Researcher: The target is a bacterial DNA repair protein, or possibly one domain of it. The site is a largely hydrophobic surface on its helices, and we begin with an 86-residue minibinder.

Target: MKKEMIKNNVTKIHEVGIVYKRKLFDEMITIKSSRDIDTFLRKTIDLEIVDLKEVFWVILLNNSHKILGLSEIGVGDAKGVIVNTIEIFQLAIKTNATSIVICHNHPSGKLVASRQDKSITQKIKQAAELFSIKLLDHIIITSEHYYSFSDDMIL

Starting binder: SDEIPVEVEVSVEIDPDLDEAELKRIKKLVILAVYVELVLLADRLGGEVNFESVEIKEKKKGGKATLTFTFRARVEPTEEARRRRR

Backbone model:
């Protein structure tokens, strides 16, 4: 029973449609600071949506802090944003990531972490520890600026 | 508090001669399988899961190795679920 359940769950998890972007290692971007994350995001995401709707992303990183991929894990609606936390860890295991960064934008232009932003950050951080994966930062972006949880020492 | 404690124990038999990289990956896959089940359980209960810990014990006997995972978590009702409970 338990062996069959585990094999079935693992197979089903790997069969879930996961979309991520990955470059060859010699072209990969190394993250050394929150500004590197902001720069990467702005070069990679569709900037037209930053003022229109709230979107959450995960950035997957290896031991050298090189970016393995970026994936969209949530899109906002009138009632808020539902973040797909299962997908985060499915992607991290599939890519053999050892650390992650979560990111989202505020269409309002406010660079203030909401109570909900802090709650999801802590939830993801605690879950990542189960997998021996480090949550390095949570980045909030607006059209012109960014905020880093890690820089503000609230991670 | 409205939180519901959950404890899950899973045991798997493994090849005792697995190298460290293979063992680490198997542990992550088992943890992921349980994580998914607990997230789905919490959703069915109208709540969210808060993970506390996973403990992993390995026992080798008679040419067999067994990993036993013990997960501890709590399910917190969402604000919508709390309103429905009066």
């Amino acid at each position: 029973m338990k062996k069959e359940m585990i094999k079935n769950n693992v197979t089903k998890i790997h069969e879930v449609g996961i979309v991520y972007k990955r470059k060859l290692f010699d072209e990969m971007i190394t993250i050394k600071s929150s500004r590197d994350i902001d720069t990467f995001l702005r070069k990679t995401i569709d900037l037209e949506i930053v003022d229109l709707k709230e979107v959450f992303w995960v950035i997957l990183l290896n031991n050298s802090h090189k970016i393995l991929g970026l994936s969209e894990i949530g899109v906002g609606d009138a009632k808020g944003v539902i973040v797909n936390t299962i997908e985060i860890f499915q992607l991290a295991i599939k890519t053999n990531a050892t650390s992650i960064v979560i990111c989202h934008n505020h269409p309002s232009g406010k660079l203030v972490a909401s109570r909900q932003d802090k709650s999801i950050t802590q939830k993801i951080k605690q879950a990542a520890e189960l997998f021996s994966i480090k949550l390095l930062d949570h980045i909030i972006i607006t059209s012109e600026h960014y905020y880093s949880f890690s820089d503000d020492m609230i991670l | 508090s409205d939180e519901i404690p959950v404890e899950v124990e899973v045991s798997v038999e493994i090849d005792p001669d697995l190298d460290e990289a293979e063992l680490k990956r198997i542990k992550k896959l088992v943890i992921l399988a349980v994580y998914v089940e607990l997230v789905l359980l919490a959703d069915r209960l109208g709540g969210e899961v808060n993970f506390e810990s996973v403990e992993i014990k390995e026992k080798k006997k008679g040419g067999k190795a067994t990993l036993t995972f013990t997960f501890r978590a709590r399910v917190e009702p969402t604000e919508e679920a709390r309103r429905r409970r009066r």

How do they meet?

Modeller: The binder's first helix lies against the target's Ile86, Phe89, Ile93, Leu130 and Phe131, while its second strand reaches Leu130 and Lys123. Every structure and binding outcome here is computed, not measured.

Researcher: Does L32A leave binding intact?

Modeller: No, it is predicted to impair binding severely. The binder's Leu32, on the first helix, nestles among the target's Phe89, Gln90, Ile93 and Phe131. With alanine, no reliable complex emerges, probably because a methyl group cannot fill that space.

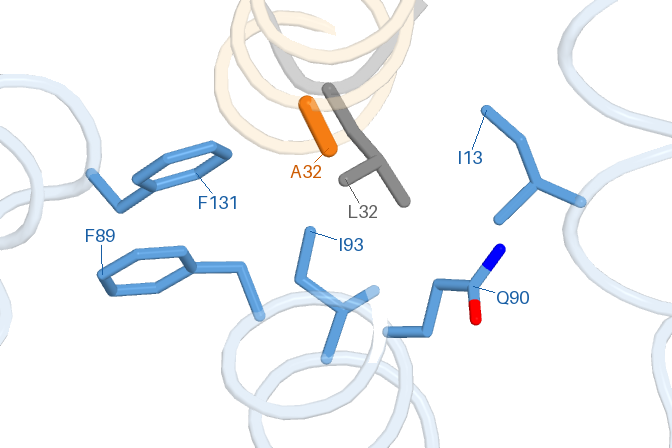
L32A overlaid on the earlier pose near the target's Phe89, Gln90, Ile93 and Phe131, with the old side chain gray, the new one orange and target residues blue. Here and below, any dashes link polar atoms that lie close in one sampled model; the discussion ignores those that don't recur across predictions.

Researcher: Is binding lost with I31V and E37M?

Modeller: Yes, predicted binding declines sharply. Both sit on the first helix. Valine still meets the target's Leu130 and Phe131, as isoleucine does, and neither residue at 37 makes lasting contact. The binder shifts, bringing its Leu40 against the target's Ile86. These contacts don't explain so large a drop.

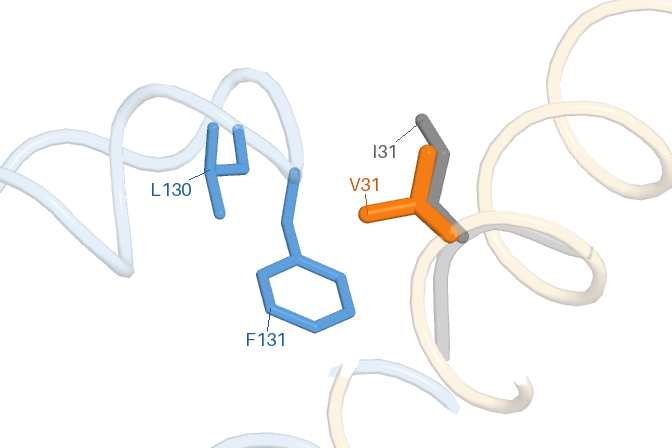
I31V beside the target's Leu130 and Phe131.

Researcher: What does L29A do to the binder's affinity for the target?

Modeller: Nothing meaningful; predicted affinity holds steady. The binder's Leu29 only grazes the target's Ile93, and alanine loses that touch as the pose adjusts and the binder's Leu40 meets Ile86. This helix position seems peripheral, and the starting design remains the running best.

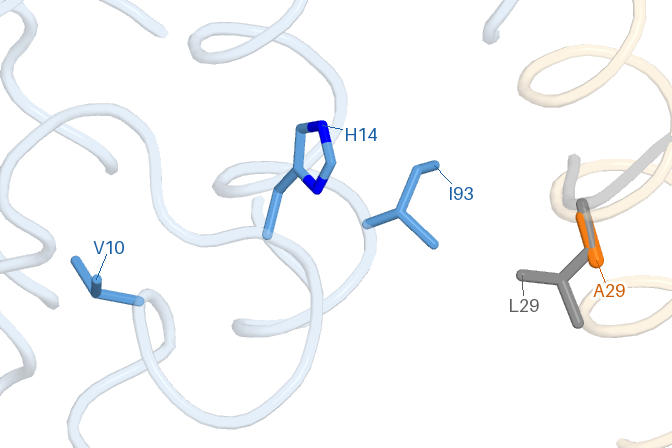
L29A with the target's Val10, His14 and Ile93.

Researcher: Could E48W give the binder a tighter hold?

Modeller: No, the modelled hold stays similar. On the second strand, the binder's Glu48 forms a salt bridge with the target's Lys123, whereas tryptophan rests against Lys123 and Ile120. The binder moves, its Tyr35 settling against the target's Thr85 and its Lys28 leaving Ile93. Gains and losses may cancel, and the edit is not kept.

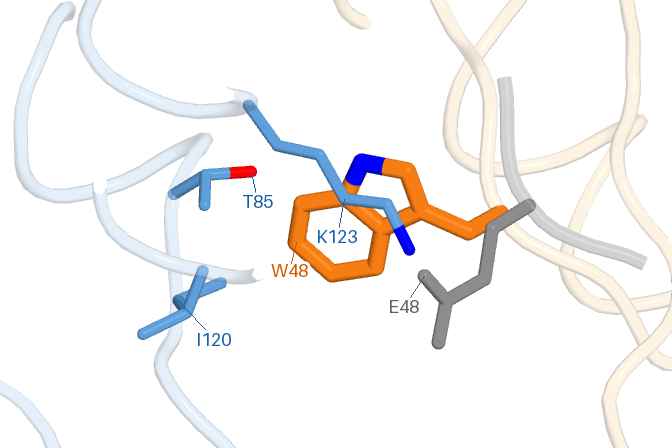
E48W with the target's Thr85, Ile120 and Lys123.

Researcher: How does K28Q look for binding?

Modeller: Promising: predicted binding improves. Like lysine, glutamine at this helix position leans on the target's Ile93, but in a shifted pose it also hydrogen-bonds to the backbone of Phe131. A neutral amide plausibly suits the edge of a hydrophobic patch, where it can satisfy an exposed backbone group. This variant becomes the running best.

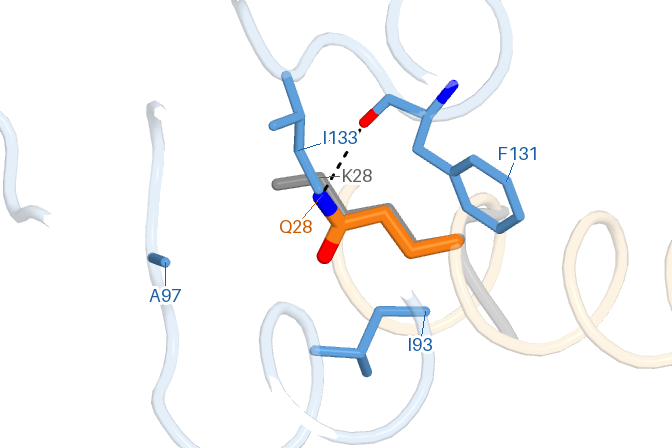
K28Q among the target's Ile93, Ala97, Phe131 and Ile133.

Researcher: Do I31F and V36W leave binding intact?

Modeller: No, they are expected to impair it badly. In the running best, the binder's Ile31 contacts the target's Leu130 and Phe131, and its Val36 contacts Ile86. The variant has no dependable placement on the target. Larger rings may crowd the helix face, though either edit could be responsible.

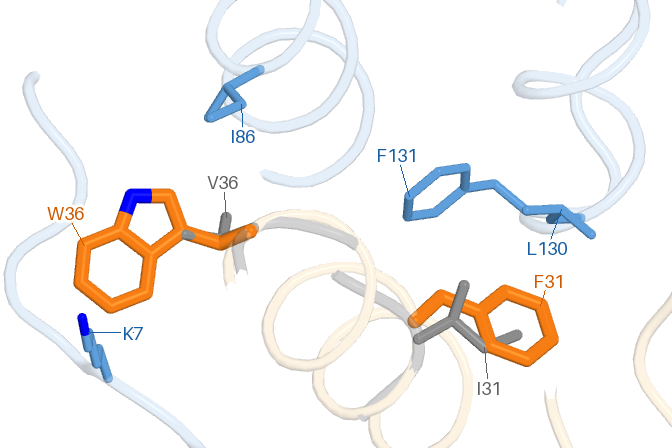
I31F and V36W overlaid on the earlier pose, with the target's Ile86, Leu130 and Phe131.

Researcher: Is binding lost with L29Y, A33V, Y35K and V54A?

Modeller: Yes, predicted binding falls steeply, and the binder's position becomes uncertain. Its Tyr35, on the first helix, normally hydrogen-bonds to the target's Thr85 and lies against Ile86, Phe89, Ala127 and Phe131. Lysine would put a charge in those oily surroundings, making it a likely culprit. But V54A also trims a strand residue touching the target's Leu130, and the edits at the peripheral positions 29 and 33 cannot be cleared.

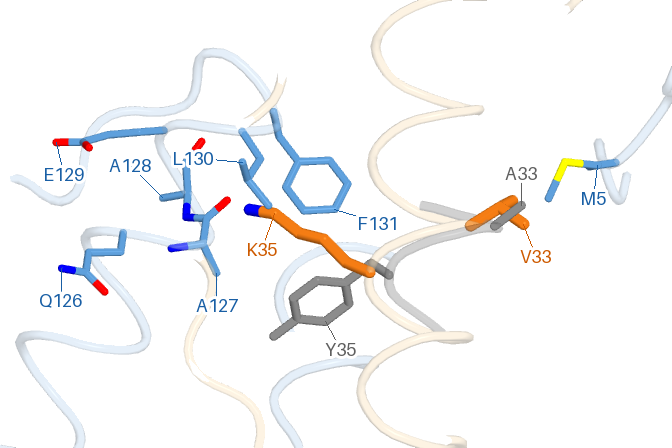
Y35K and A33V overlaid on the earlier pose, near the target's Ala127, Leu130 and Phe131.

Researcher: What do E9K and Y35R do to affinity?

Modeller: They lower predicted affinity greatly, leaving no trustworthy complex. The binder's Glu9, on the first strand, has no stable contact with the target, so suspicion falls on replacing Tyr35. Arginine, like lysine, is costly to bury, although the charge reversal at 9 could contribute.

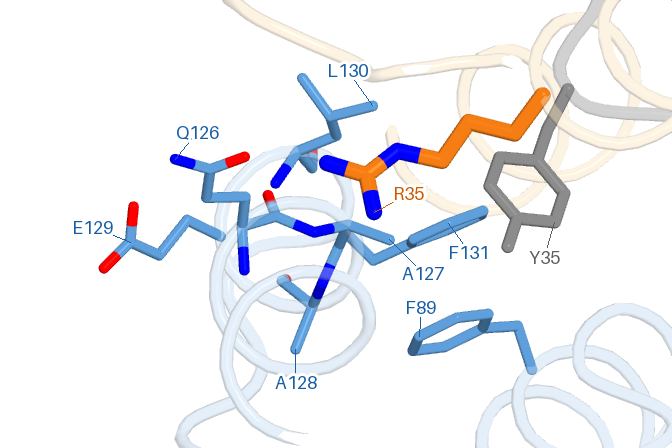
Y35R overlaid on the earlier pose, near the target's Phe89, Ala127, Leu130 and Phe131.

Researcher: Could F51W give a tighter hold?

Modeller: No, the computed hold is about the same. The binder's Phe51, on the second strand, lies against the target's Leu130. Tryptophan keeps that contact and reaches Ala127 as the pose shifts. There seems to be room for the larger ring without a clear benefit, so the running best still carries only K28Q.

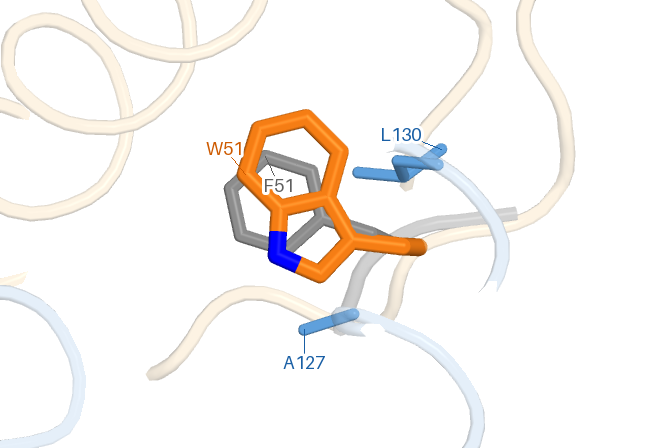
F51W beside the target's Ala127 and Leu130.

Researcher: How do I31T and N50L look for binding?

Modeller: Poor; predicted binding deteriorates. Threonine retains isoleucine's contacts with the target's Leu130 and Phe131, but it is smaller and brings a hydroxyl to a nonpolar surface. On the second strand, leucine loses the faint touch that the binder's Asn50 has with the target's Lys123. The poorer match at 31 is a plausible cause, but it is not isolated.

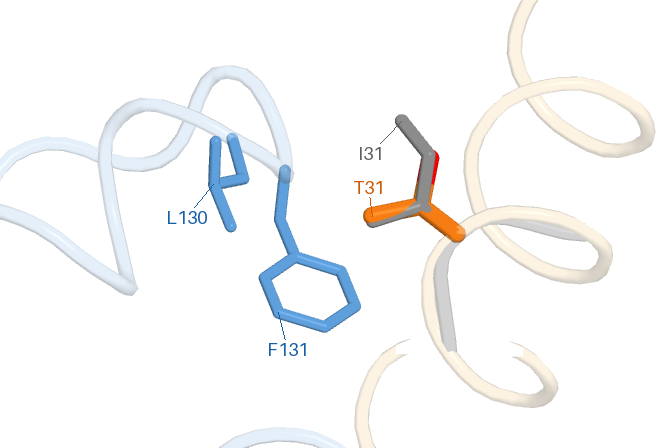
I31T beside the target's Leu130 and Phe131.

Researcher: Do V10I, I31N, L32A and E48Q leave binding intact?

Modeller: No, the predicted damage is severe, with no convincing bound arrangement. L32A already does that alone in the starting design and may suffice here. In addition, asparagine puts a polar group where the binder's Ile31 meets the target's Leu130 and Phe131, and glutamine removes the charge that pairs with Lys123. The binder's Val10, on the first strand, has no regular contact to lose.

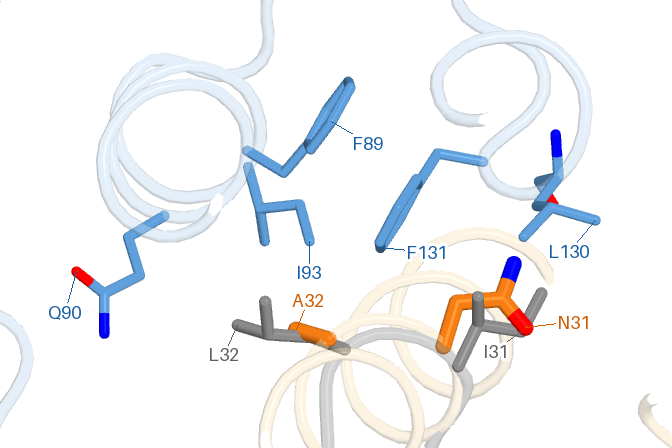
L32A and I31N overlaid on the earlier pose, with the target's Phe89, Gln90, Ile93, Leu130 and Phe131.

Researcher: Is binding lost with R25H, A33E, V36T and F51W?

Modeller: No, it is predicted to improve. On the helix, the binder's Arg25 hydrogen-bonds to the backbone of the target's Ile93, whereas histidine only brushes that residue. Position 33 stays out of steady contact, and threonine, shaped much like valine, keeps position 36 against Ile86. The binder's Trp51 touches the target's Leu130 and Gln126, and hydrogen-bonds to Gln126 through its own backbone. In the shifted pose, the binder's Leu40 meets Ile86 and its Glu48 presses against Lys123.

F51W alone makes little difference, so the gain presumably needs another edit or the combination. All four pass into the new running best.

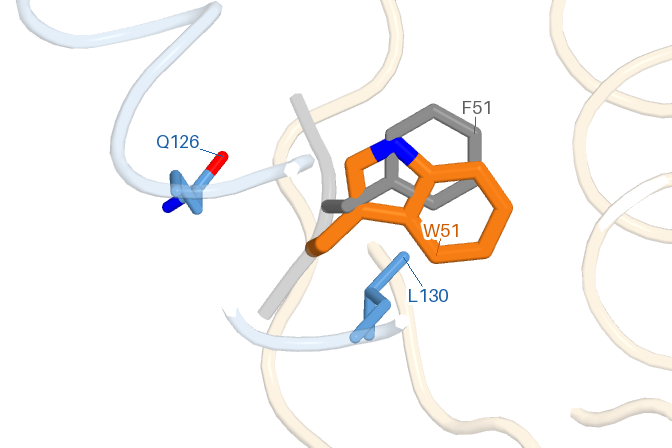
F51W beside the target's Gln126 and Leu130.

Researcher: What does D15P do to affinity?

Modeller: Very little; expected affinity holds steady. Position 15 lies in a binder loop, and neither aspartate nor proline engages the target consistently. The loop apparently tolerates proline's restricted backbone, but the edit is not carried forward.

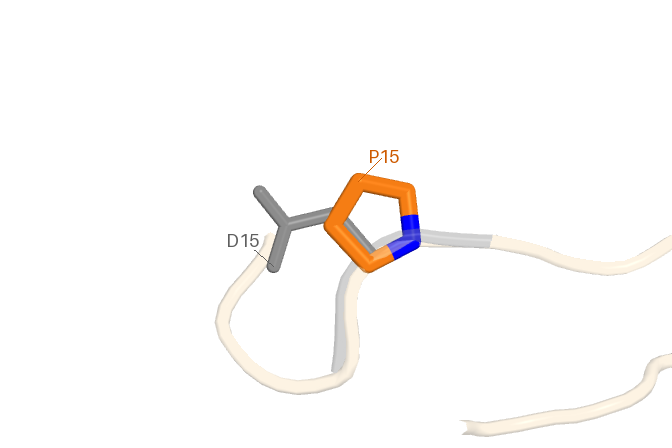
D15P, with no target residue near enough to be drawn.

Researcher: Could L32N and Y35K give a tighter hold?

Modeller: No, a far looser hold is predicted, with no credible docking. The binder's Leu32 and Tyr35 between them cover the target's Thr85, Ile86, Phe89, Gln90, Ile93, Ala127 and Phe131. An amide and a charged amine would give up much of that hydrophobic contact and be hard to strip of water. This fits the earlier results at both positions without separating their effects.

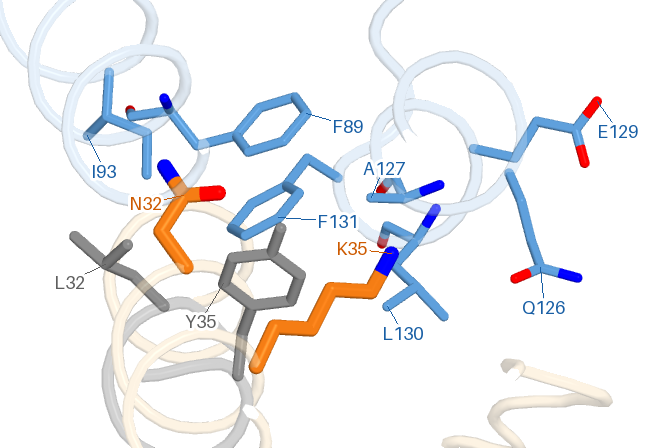
Y35K and L32N overlaid on the earlier pose, near the target's Phe89, Ile93, Ala127 and Phe131.

Researcher: How do S11T and Y35F look for binding?

Modeller: Promising: modelled binding improves. Phenylalanine gives up tyrosine's hydrogen bond to the target's Thr85, yet keeps the ring against Thr85, Ile86, Phe89, Ala127 and Phe131. That suggests the ring matters more than the hydroxyl. The pose shifts, and the binder's Glu76, on the third strand, gains a salt bridge with the target's Lys123. Position 11, on the first strand, makes no sustained contact either way, but threonine favors strands and could help indirectly. Neither edit can take sole credit, and both join the running best.

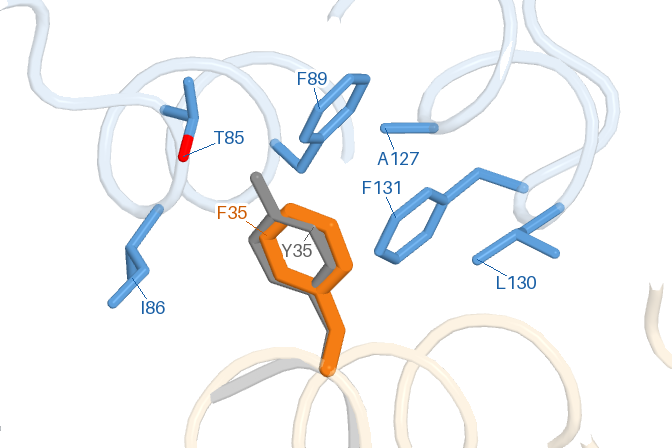
Y35F among the target's Thr85, Ile86, Phe89, Ala127, Leu130 and Phe131.

Researcher: Do D15P and V39I leave binding intact?

Modeller: Yes, essentially untouched in the prediction. The loop proline again stays clear of the target. On the helix, isoleucine meets the target's Ile86 just as the binder's Val39 does, though the pose moves. The extra carbon appears to add little, and neither edit is kept.

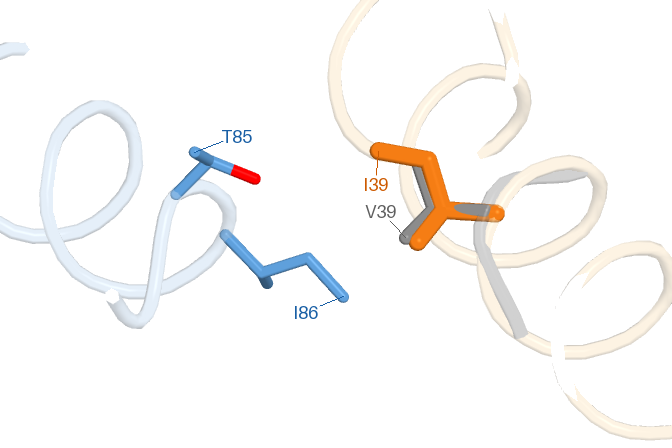
V39I beside the target's Thr85 and Ile86.

Researcher: Which design comes out best overall?

Modeller: The one carrying S11T, R25H, K28Q, A33E, Y35F, V36T and F51W. It is predicted to bind far better than the start, with a confidently modelled interface. There, the binder's Leu40 touches the target's Ile13, His14 and Ile86, and its Glu7 makes a backbone-to-backbone hydrogen bond with the target's Glu4.

Final binder: SDEIPVEVEVTVEIDPDLDEAELKHIKQLVILEVFTELVLLADRLGGEVNWESVEIKEKKKGGKATLTFTFRARVEPTEEARRRRR

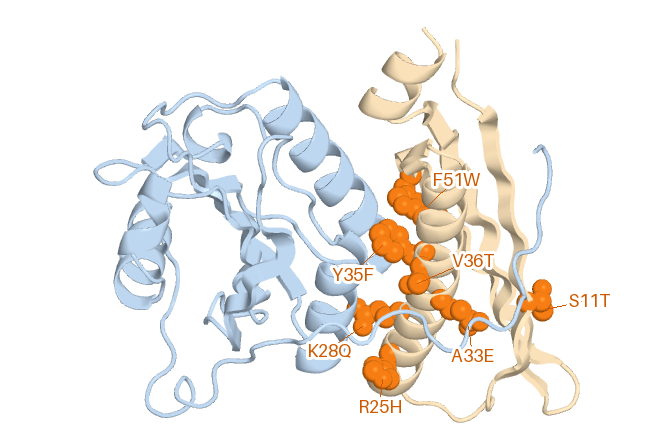
The final complex, with the target pale blue, the binder pale orange and side chains that differ from the start as orange spheres.

Researcher: So what does this target want from a binder?

Modeller: The predictions favor a hydrophobic helix face over the target's Ile86, Phe89, Ile93, Leu130 and Phe131, built from isoleucine at binder position 31, leucine at 32 and an aromatic ring at 35, phenylalanine in the best design. Around it they favor glutamine at 28 to reach the target's backbone, and modest branched side chains at 36 and 39 against Ile86. On the strands, either phenylalanine or tryptophan at 51 joins Val54 in covering the target's Leu130. Glutamates at 48 and 76 pair with its Lys123, though tryptophan serves about as well at 48.

The clearest thing to avoid is shrinking the binder's Leu32. The predictions also disfavor a positive charge at 35, polar residues at 31 or 32, a smaller residue at 31, and bulky rings at 31 and 36 together, although those warnings all rest on variants with several edits.